# Fitting a nanobody to nucleoside 2-deoxyribosyltransferase

A surface of charged side chains and exposed backbone is already well served by water. A binder must replace the hydrogen bonds it displaces while covering what nonpolar surface it can reach. That is the problem at this site, formed mostly of helices and loops, on a nucleoside 2-deoxyribosyltransferase from Nectriaceae.

Target sequence: MASMAPPAQVIKAPARPQQTHRLSVFLAGTTSATGERDWRDALSNSLADQPVTLFNPKRTDWDSTWREDSSDKRWADQIQWELDMQDVADVIVVLFHGVTPAPISLAEMGMASRTGKLIACALDGYSKQGYVEAVCRKYKAPFVRNEDDLRRVVIERLGELRTGSAGR

Starting nanobody: QVKLQESGGGLVQPGGSLRLSCASSVPLSRIHKMGWYRQAPGKQRELVAGIDIIGSTYYADSVKGRFTISRDDAKNTVFLQMNSLTTEDTAVYYCNAMANYGGRLYDYWGQGTQVTVSS

Computed backbone of the complex, before any changes:
Amino acid sequence: MASMAPPAQVIKAPARPQQTHRLSVFLAGTTSATGERDWRDALSNSLADQPVTLFNPKRTDWDSTWREDSSDKRWADQIQWELDMQDVADVIVVLFHGVTPAPISLAEMGMASRTGKLIACALDGYSKQGYVEAVCRKYKAPFVRNEDDLRRVVIERLGELRTGSAGR
Amino acid sequence: QVKLQESGGGLVQPGGSLRLSCASSVPLSRIHKMGWYRQAPGKQRELVAGIDIIGSTYYADSVKGRFTISRDDAKNTVFLQMNSLTTEDTAVYYCNAMANYGGRLYDYWGQGTQVTVSS
Repeated sequence: MASMAPPAQVIKAPARPQQTHRLSVFLAGTTSATGERDWRDALSNSLADQPVTLFNPKRTDWDSTWREDSSDKRWADQIQWELDMQDVADVIVVLFHGVTPAPISLAEMGMASRTGKLIACALDGYSKQGYVEAVCRKYKAPFVRNEDDLRRVVIERLGELRTGSAGR
Repeated sequence: QVKLQESGGGLVQPGGSLRLSCASSVPLSRIHKMGWYRQAPGKQRELVAGIDIIGSTYYADSVKGRFTISRDDAKNTVFLQMNSLTTEDTAVYYCNAMANYGGRLYDYWGQGTQVTVSS
């Protein structure tokens, strides 16, 4: 009987518990409340059998009326957490949904584009989909247009990193 | 390119301790994360402990509470403190670094250092 891997760990902002897995994925991207599903939850559920820690910046107690600058400690702590966990993560997923301009997600994609960690997903209808694809082509980051392909590419990348297979 | 040099292996009795060192040819701030793997004869190489760029650590279940990974940025060195050693810990221990080269993460490996636990 093959050994069962421990289930994926989800760490939500602003928590900093010890990781239970060596490999980790940061879930950057659009935080649109569509009422029907949360792409971070969907991706996390689809990765539940992977030996991976998932950093999820979405929090249920976020109030969109908070100031978005250093004068609001709640905002400042969140941003520091996001920047720290992107430094820690082995993979940075950035998803762009067609209903939002997503300026922070574009900045995150730019910061990640040269790290070797980026996997980008820009759904059809995202106004800058072509730009996201061009950045990924330039820096040889995976680019996909739908969530099923995103899941597949993330699992493939984790498999490569798990085996220590640089140059294999 | 990252070059890694392990040291500190040797022969030790069960219940004893050893401290492994891994010196890096580049500052640790330029390394995404480092870890120790081990390989016993006839077995596959397995991850033992890891430490990332902000100091967060990982341990395999078989070594939790007995092994401690740490880093010294001033010496460009990562350490593995191994306590309460058993014969099951006998293996070649390899230092690993994952670092960005040309926009992609690569693994770099040391040559390994032998740890033998026997009475």

Residues are numbered sequentially along each chain, not by an antibody scheme. All structures and effects on binding are computed rather than measured.

The starting nanobody engages the target with all three complementarity-determining regions (CDRs). Each candidate is made from the baseline, the best design so far, and compared with it.

## CDR3 and the neighboring loops

The first candidate changes aspartate 107 to phenylalanine in CDR3, where the aspartate rests against target Gly164. When this substitution is introduced, predicted binding weakens, and the baseline stands. No reliable binding geometry emerges, so a poor fit of the bulky ring is only a conjecture.

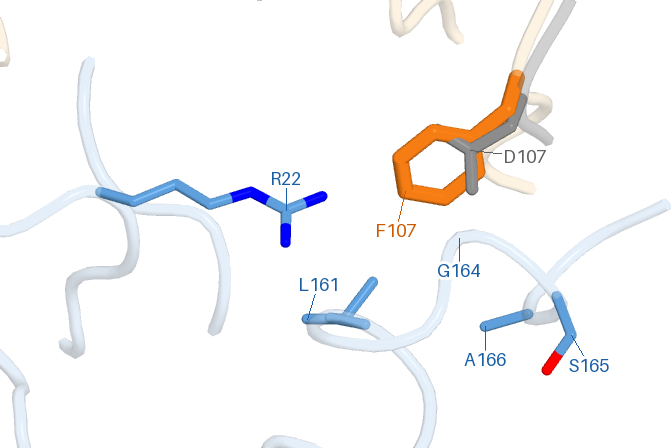
Aspartate 107 (gray) to phenylalanine (orange), with target Leu161, Gly164 and Ala166 in blue. The close-ups each come from a single predicted structure, whose polar contacts are dashed; the discussion ignores those that don't recur across predictions.

In CDR2, threonine 57 to histidine replaces a residue that grazes target Gln18 and Gln19. Modelled engagement is reduced, and threonine stays. The candidate cannot be placed with confidence, leaving the cause unclear.

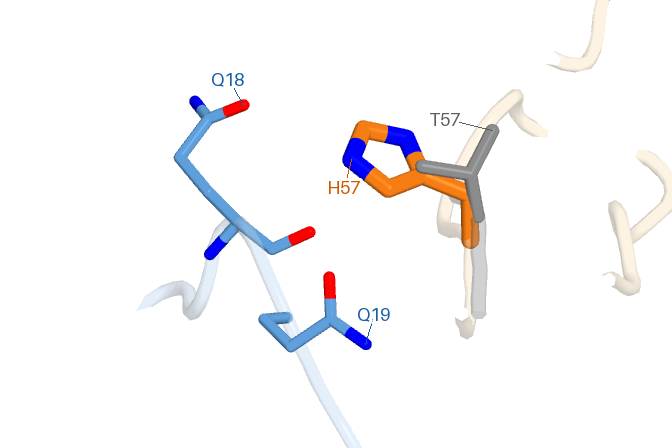
Threonine 57 to histidine, beside target Gln18 and Gln19.

Histidine 32 to asparagine, in CDR1, comes together with aspartate 107 to asparagine. The histidine hydrogen-bonds to target Asp90, and the aspartate meets target Gly164. Predicted binding worsens greatly, and the pair is set aside. The bond to Asp90 may suffer, but the geometry is uncertain and neither substitution is tested alone.

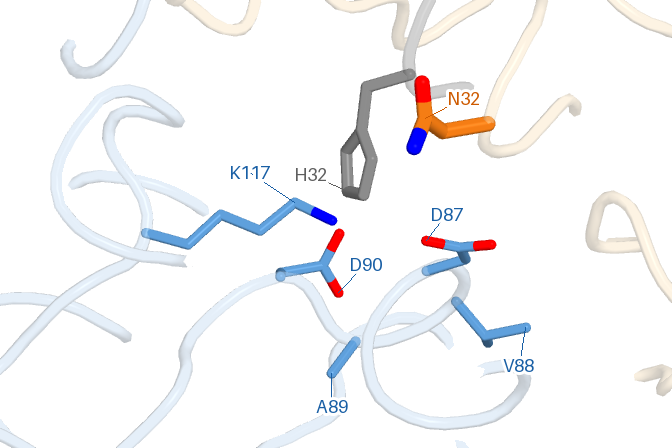
Histidine 32 to asparagine, near target Val88, Ala89 and Asp90.

Asparagine 100 to threonine is next paired with aspartate 107 to asparagine. In CDR3, Asn100 hydrogen-bonds to the backbone of target Arg114 and Thr115, while Asp107 still meets target Gly164. The prediction is enhanced binding, and both substitutions enter the baseline.

Thr100 keeps the bond to Thr115, and Asn107 adds one to the backbone of target Leu161 while staying against Gly164. Elsewhere, binder Asn96 bonds to target Arg22, and target Arg157 gains packing from binder Arg104 and a hydrogen bond from the backbone of binder Leu105. The pair seems to seat CDR3 better as a whole.

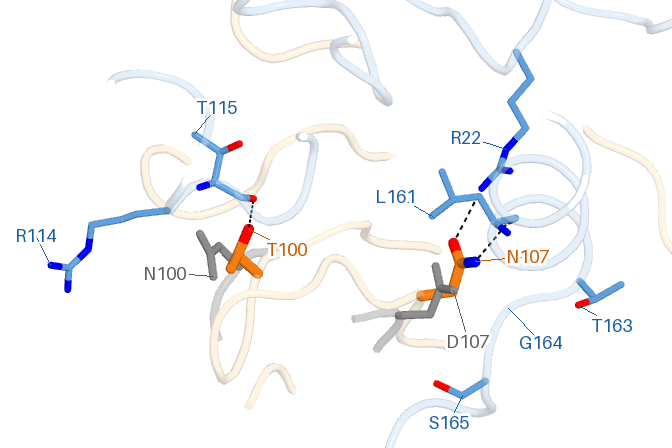
Asparagine 100 to threonine and aspartate 107 to asparagine, with target Arg114, Thr115, Leu161 and Gly164.

Another candidate combines tyrosine 58 to tryptophan with leucine 105 to glycine. Tyr58, in CDR2, brushes target Gln19 and Thr20; Leu105 lies against target Asp90 and bonds through its backbone to target Arg157. The result is a steep decline in predicted binding, and neither is kept. No dependable complex is modelled. Glycine may remove packing and loosen CDR3, but the tryptophan could also be responsible.

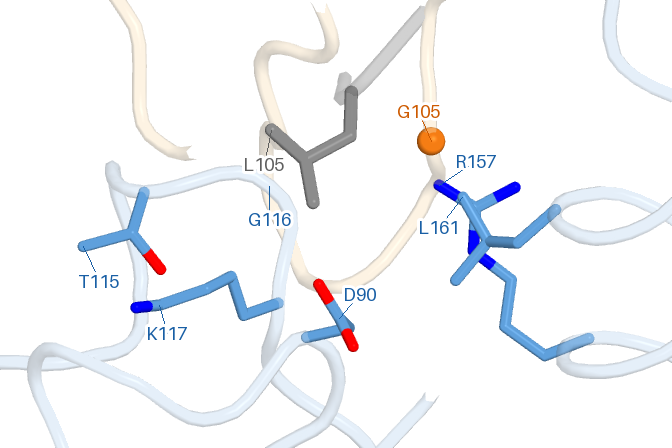
Leucine 105 to glycine, overlaid on the baseline pose near target Asp90, Arg157 and Leu161.

## Around the target's basic side chains

Glycine 102 to aspartate puts a charge at a CDR3 position with no persistent target contact. With this substitution, predicted binding is essentially unchanged, and glycine remains. Asp102 forms a salt bridge with target Lys140, but binder Leu105 and Asn107 lose their hydrogen bonds to the target. Gain and loss plausibly cancel.

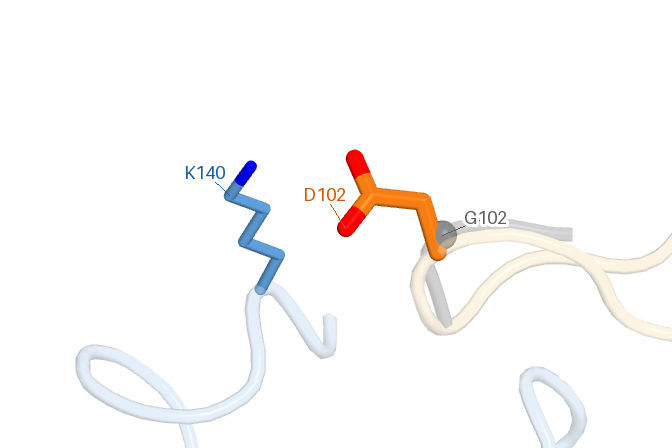
Glycine 102 to aspartate, with target Lys140.

Lysine 33 to arginine alters a CDR1 residue that hydrogen-bonds to the backbone of target Arg22 and forms a salt bridge with target Asp90. Computed engagement is sharply reduced, so lysine stays. Although no reliable pose is available, arginine's broad guanidinium group may not fit where a compact ammonium group serves both partners. Conserving charge does not conserve shape.

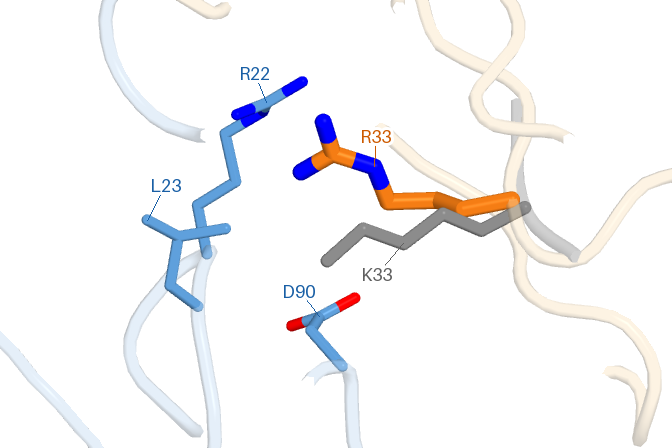
Lysine 33 to arginine, overlaid on the baseline pose with target Arg22, Leu23 and Asp90.

## The rim of the site

Asparagine 107 to valine replaces the amide that bonds to the backbone of target Leu161 and touches target Gly164. Predicted binding worsens, and asparagine is retained. Valine still touches Gly164, but the hydrogen bond disappears, as does the packing of binder Arg104 against target Arg157. Taken with the phenylalanine result, this suggests that a small polar side chain suits the position.

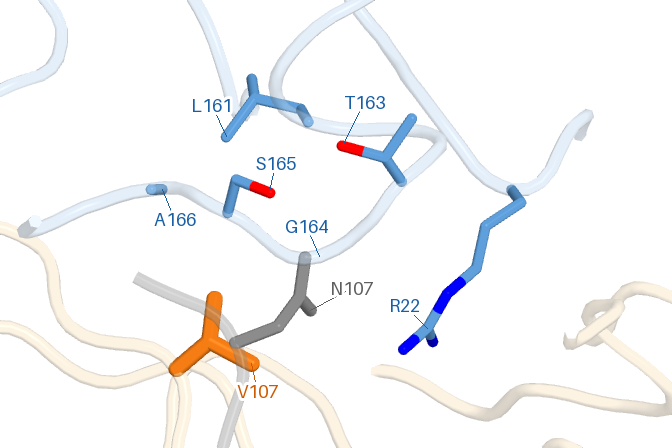
Asparagine 107 to valine, near target Leu161 and Gly164.

Tyrosine 58 to valine shrinks the CDR2 residue that skims target Gln19 and Thr20. The prediction is stronger binding, and Val58 joins the baseline. Valine touches the same residues just as lightly, so the contacts do not explain the gain.

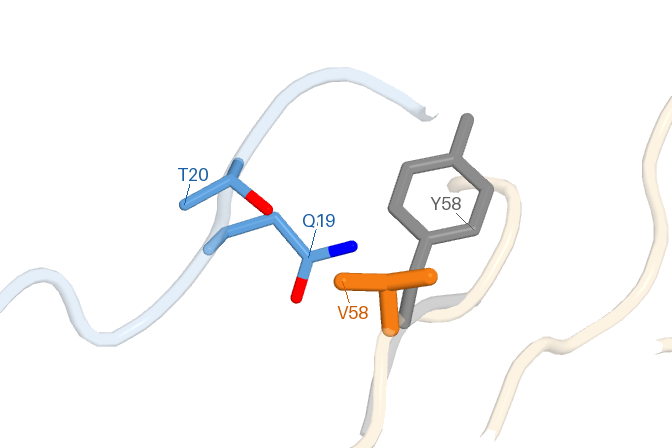
Tyrosine 58 to valine, beside target Gln19 and Thr20.

## The target loop around Thr115

Glycine 103 to tyrosine adds a ring where CDR3 makes only glancing contact with target Gly116 and Tyr139. This brings an improvement in predicted binding and is carried forward. Tyr103 lies against target Arg114 and Tyr139, and binder Thr100 now packs against target Thr115, although binder Leu105 leaves target Lys117. The ring probably covers surface that glycine cannot reach.

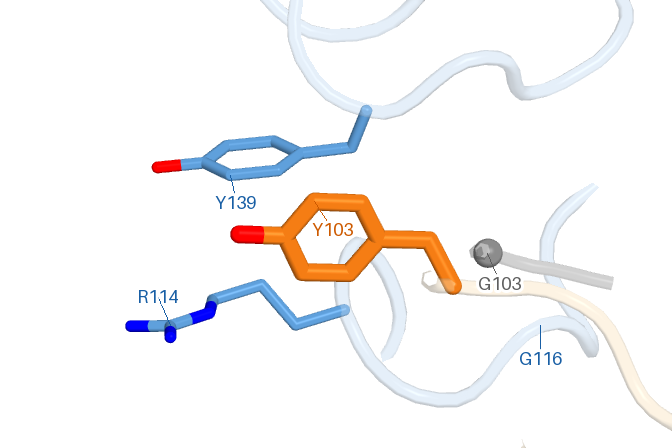
Glycine 103 to tyrosine, with target Arg114, Gly116 and Tyr139.

Threonine 100 to asparagine restores the starting residue where threonine both touches target Thr115 and bonds to its backbone. When it is introduced, predicted binding is greatly weakened, and the baseline stands. Asparagine keeps the hydrogen bond but not the packing; the nanobody shifts, and its Leu105 loses contact with target Asp90. Threonine's branched shape appears to help position the loop.

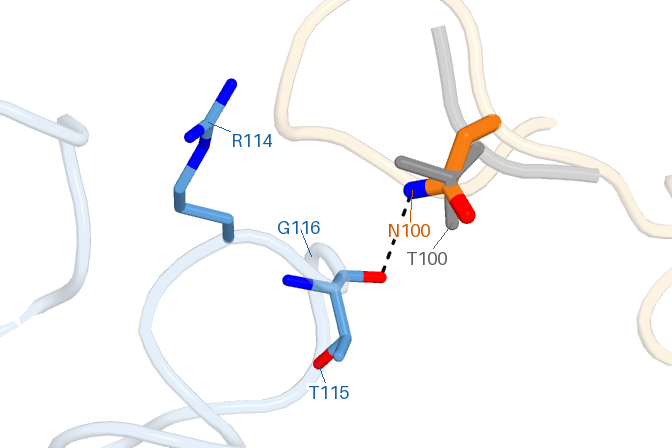
Threonine 100 to asparagine, near target Arg114, Thr115 and Gly116.

Threonine 100 to leucine exchanges the same partner of target Thr115 for a larger, nonpolar residue. Modelled engagement falls far below the baseline, which keeps threonine. Leucine makes no lasting contact, and binder His32, Tyr103 and Leu105 lose packing against target Lys117, Arg114 and Asp90, respectively. The position seems to need hydrogen bonding and a compact fit together.

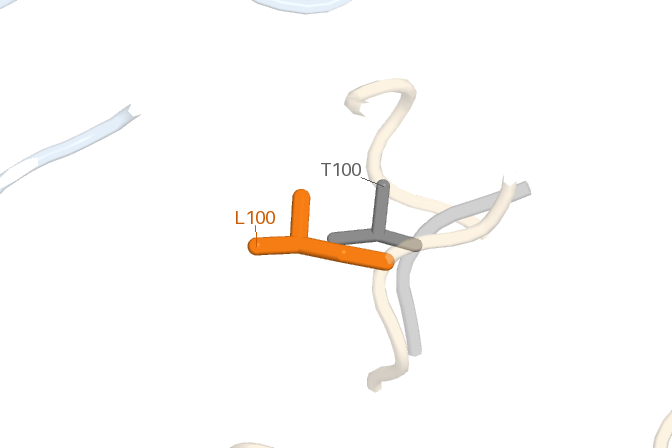
Threonine 100 to leucine, with the baseline binder overlaid on the candidate's pose.

## CDR2 and the surface near target Val88 and Asp90

Aspartate 52 to glutamate lengthens a CDR2 side chain that sits against target Val88. Predicted binding worsens markedly, and aspartate stays. The complex is not confidently modelled, but since the charge is unchanged, the extra methylene group may simply lack room.

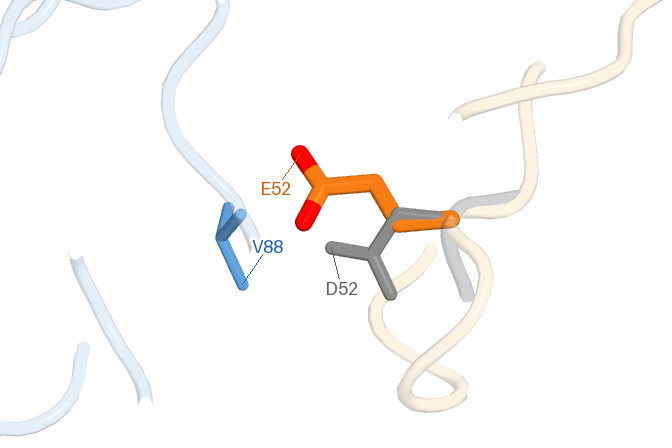
Aspartate 52 to glutamate, overlaid on the baseline pose beside target Val88.

Serine 56 to glycine removes a CDR2 side chain with no consistent target contact. The prediction is enhanced binding, and Gly56 is adopted. Glycine makes no steady contact either, but in CDR3, Asn107 again packs against target Gly164 and Tyr108 meets target Gly167. Added backbone freedom might let the nanobody settle differently, though the local contacts offer no explanation.

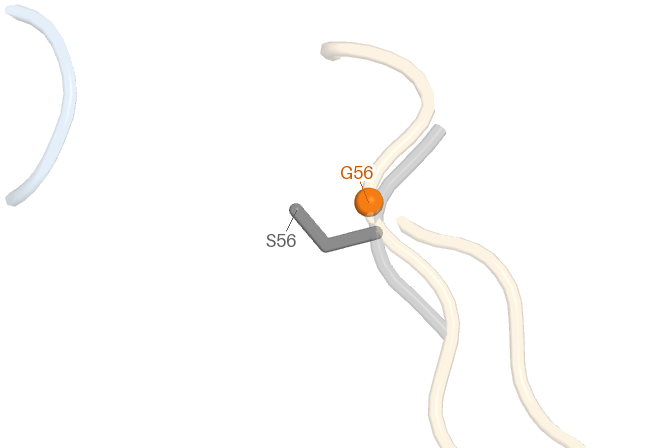
Serine 56 to glycine in CDR2.

Leucine 105 to phenylalanine enlarges the CDR3 residue that contacts target Asp90 and Leu161 and bonds through its backbone to target Arg157. A large decline in predicted binding follows, and leucine is kept. No trustworthy pose emerges; the rigid ring may be too large for the space.

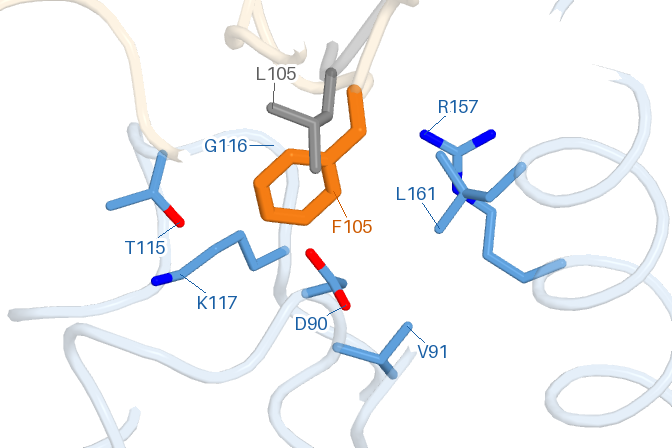
Leucine 105 to phenylalanine, overlaid on the baseline pose near target Asp90, Arg157 and Leu161.

## The interface as a whole

The best design carries serine 56 to glycine, tyrosine 58 to valine, asparagine 100 to threonine, glycine 103 to tyrosine and aspartate 107 to asparagine. It is predicted to bind far better than the starting nanobody, through a confidently modelled interface.

Final sequence: QVKLQESGGGLVQPGGSLRLSCASSVPLSRIHKMGWYRQAPGKQRELVAGIDIIGGTVYADSVKGRFTISRDDAKNTVFLQMNSLTTEDTAVYYCNAMATYGYRLYNYWGQGTQVTVSS

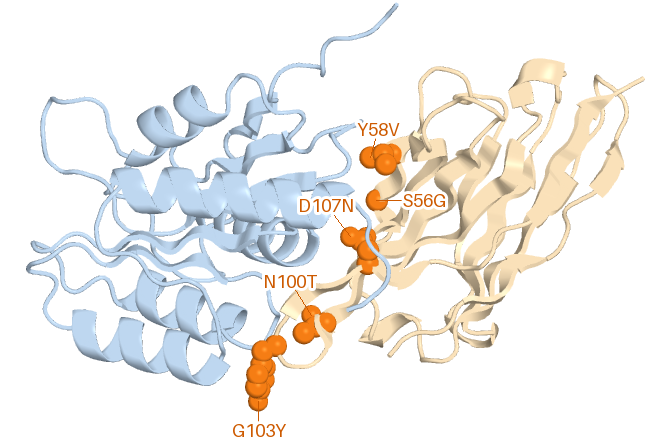
The final complex, with the target pale blue, the binder pale orange and substituted side chains as orange spheres.

The predictions favor a binder that surrounds target Arg22 and Asp90 with well-placed polar groups. Binder His32 and Lys33 engage Asp90, while Arg22 hydrogen-bonds with binder Lys33, Tyr37, Asn96 and the backbone of Met34. Nearby, the binder's short Asp52 and nonpolar Ile54 cover target Val88.

In CDR3, they favor threonine at 100 against target Thr115, tyrosine at 103 against target Arg114 and Tyr139, leucine at 105 against target Asp90 and Leu161, and asparagine at 107 to reach the backbone of that same Leu161. At the edge of CDR2, the smaller Gly56 and Val58 are preferred, for less certain reasons.

The predictions disfavor enlarging binder residues 33, 52 and 105, even with similar chemistry, as well as histidine at 57, asparagine or leucine at 100, and nonpolar residues at 107. An added salt bridge brings no expected benefit here when existing hydrogen bonds are lost along with it.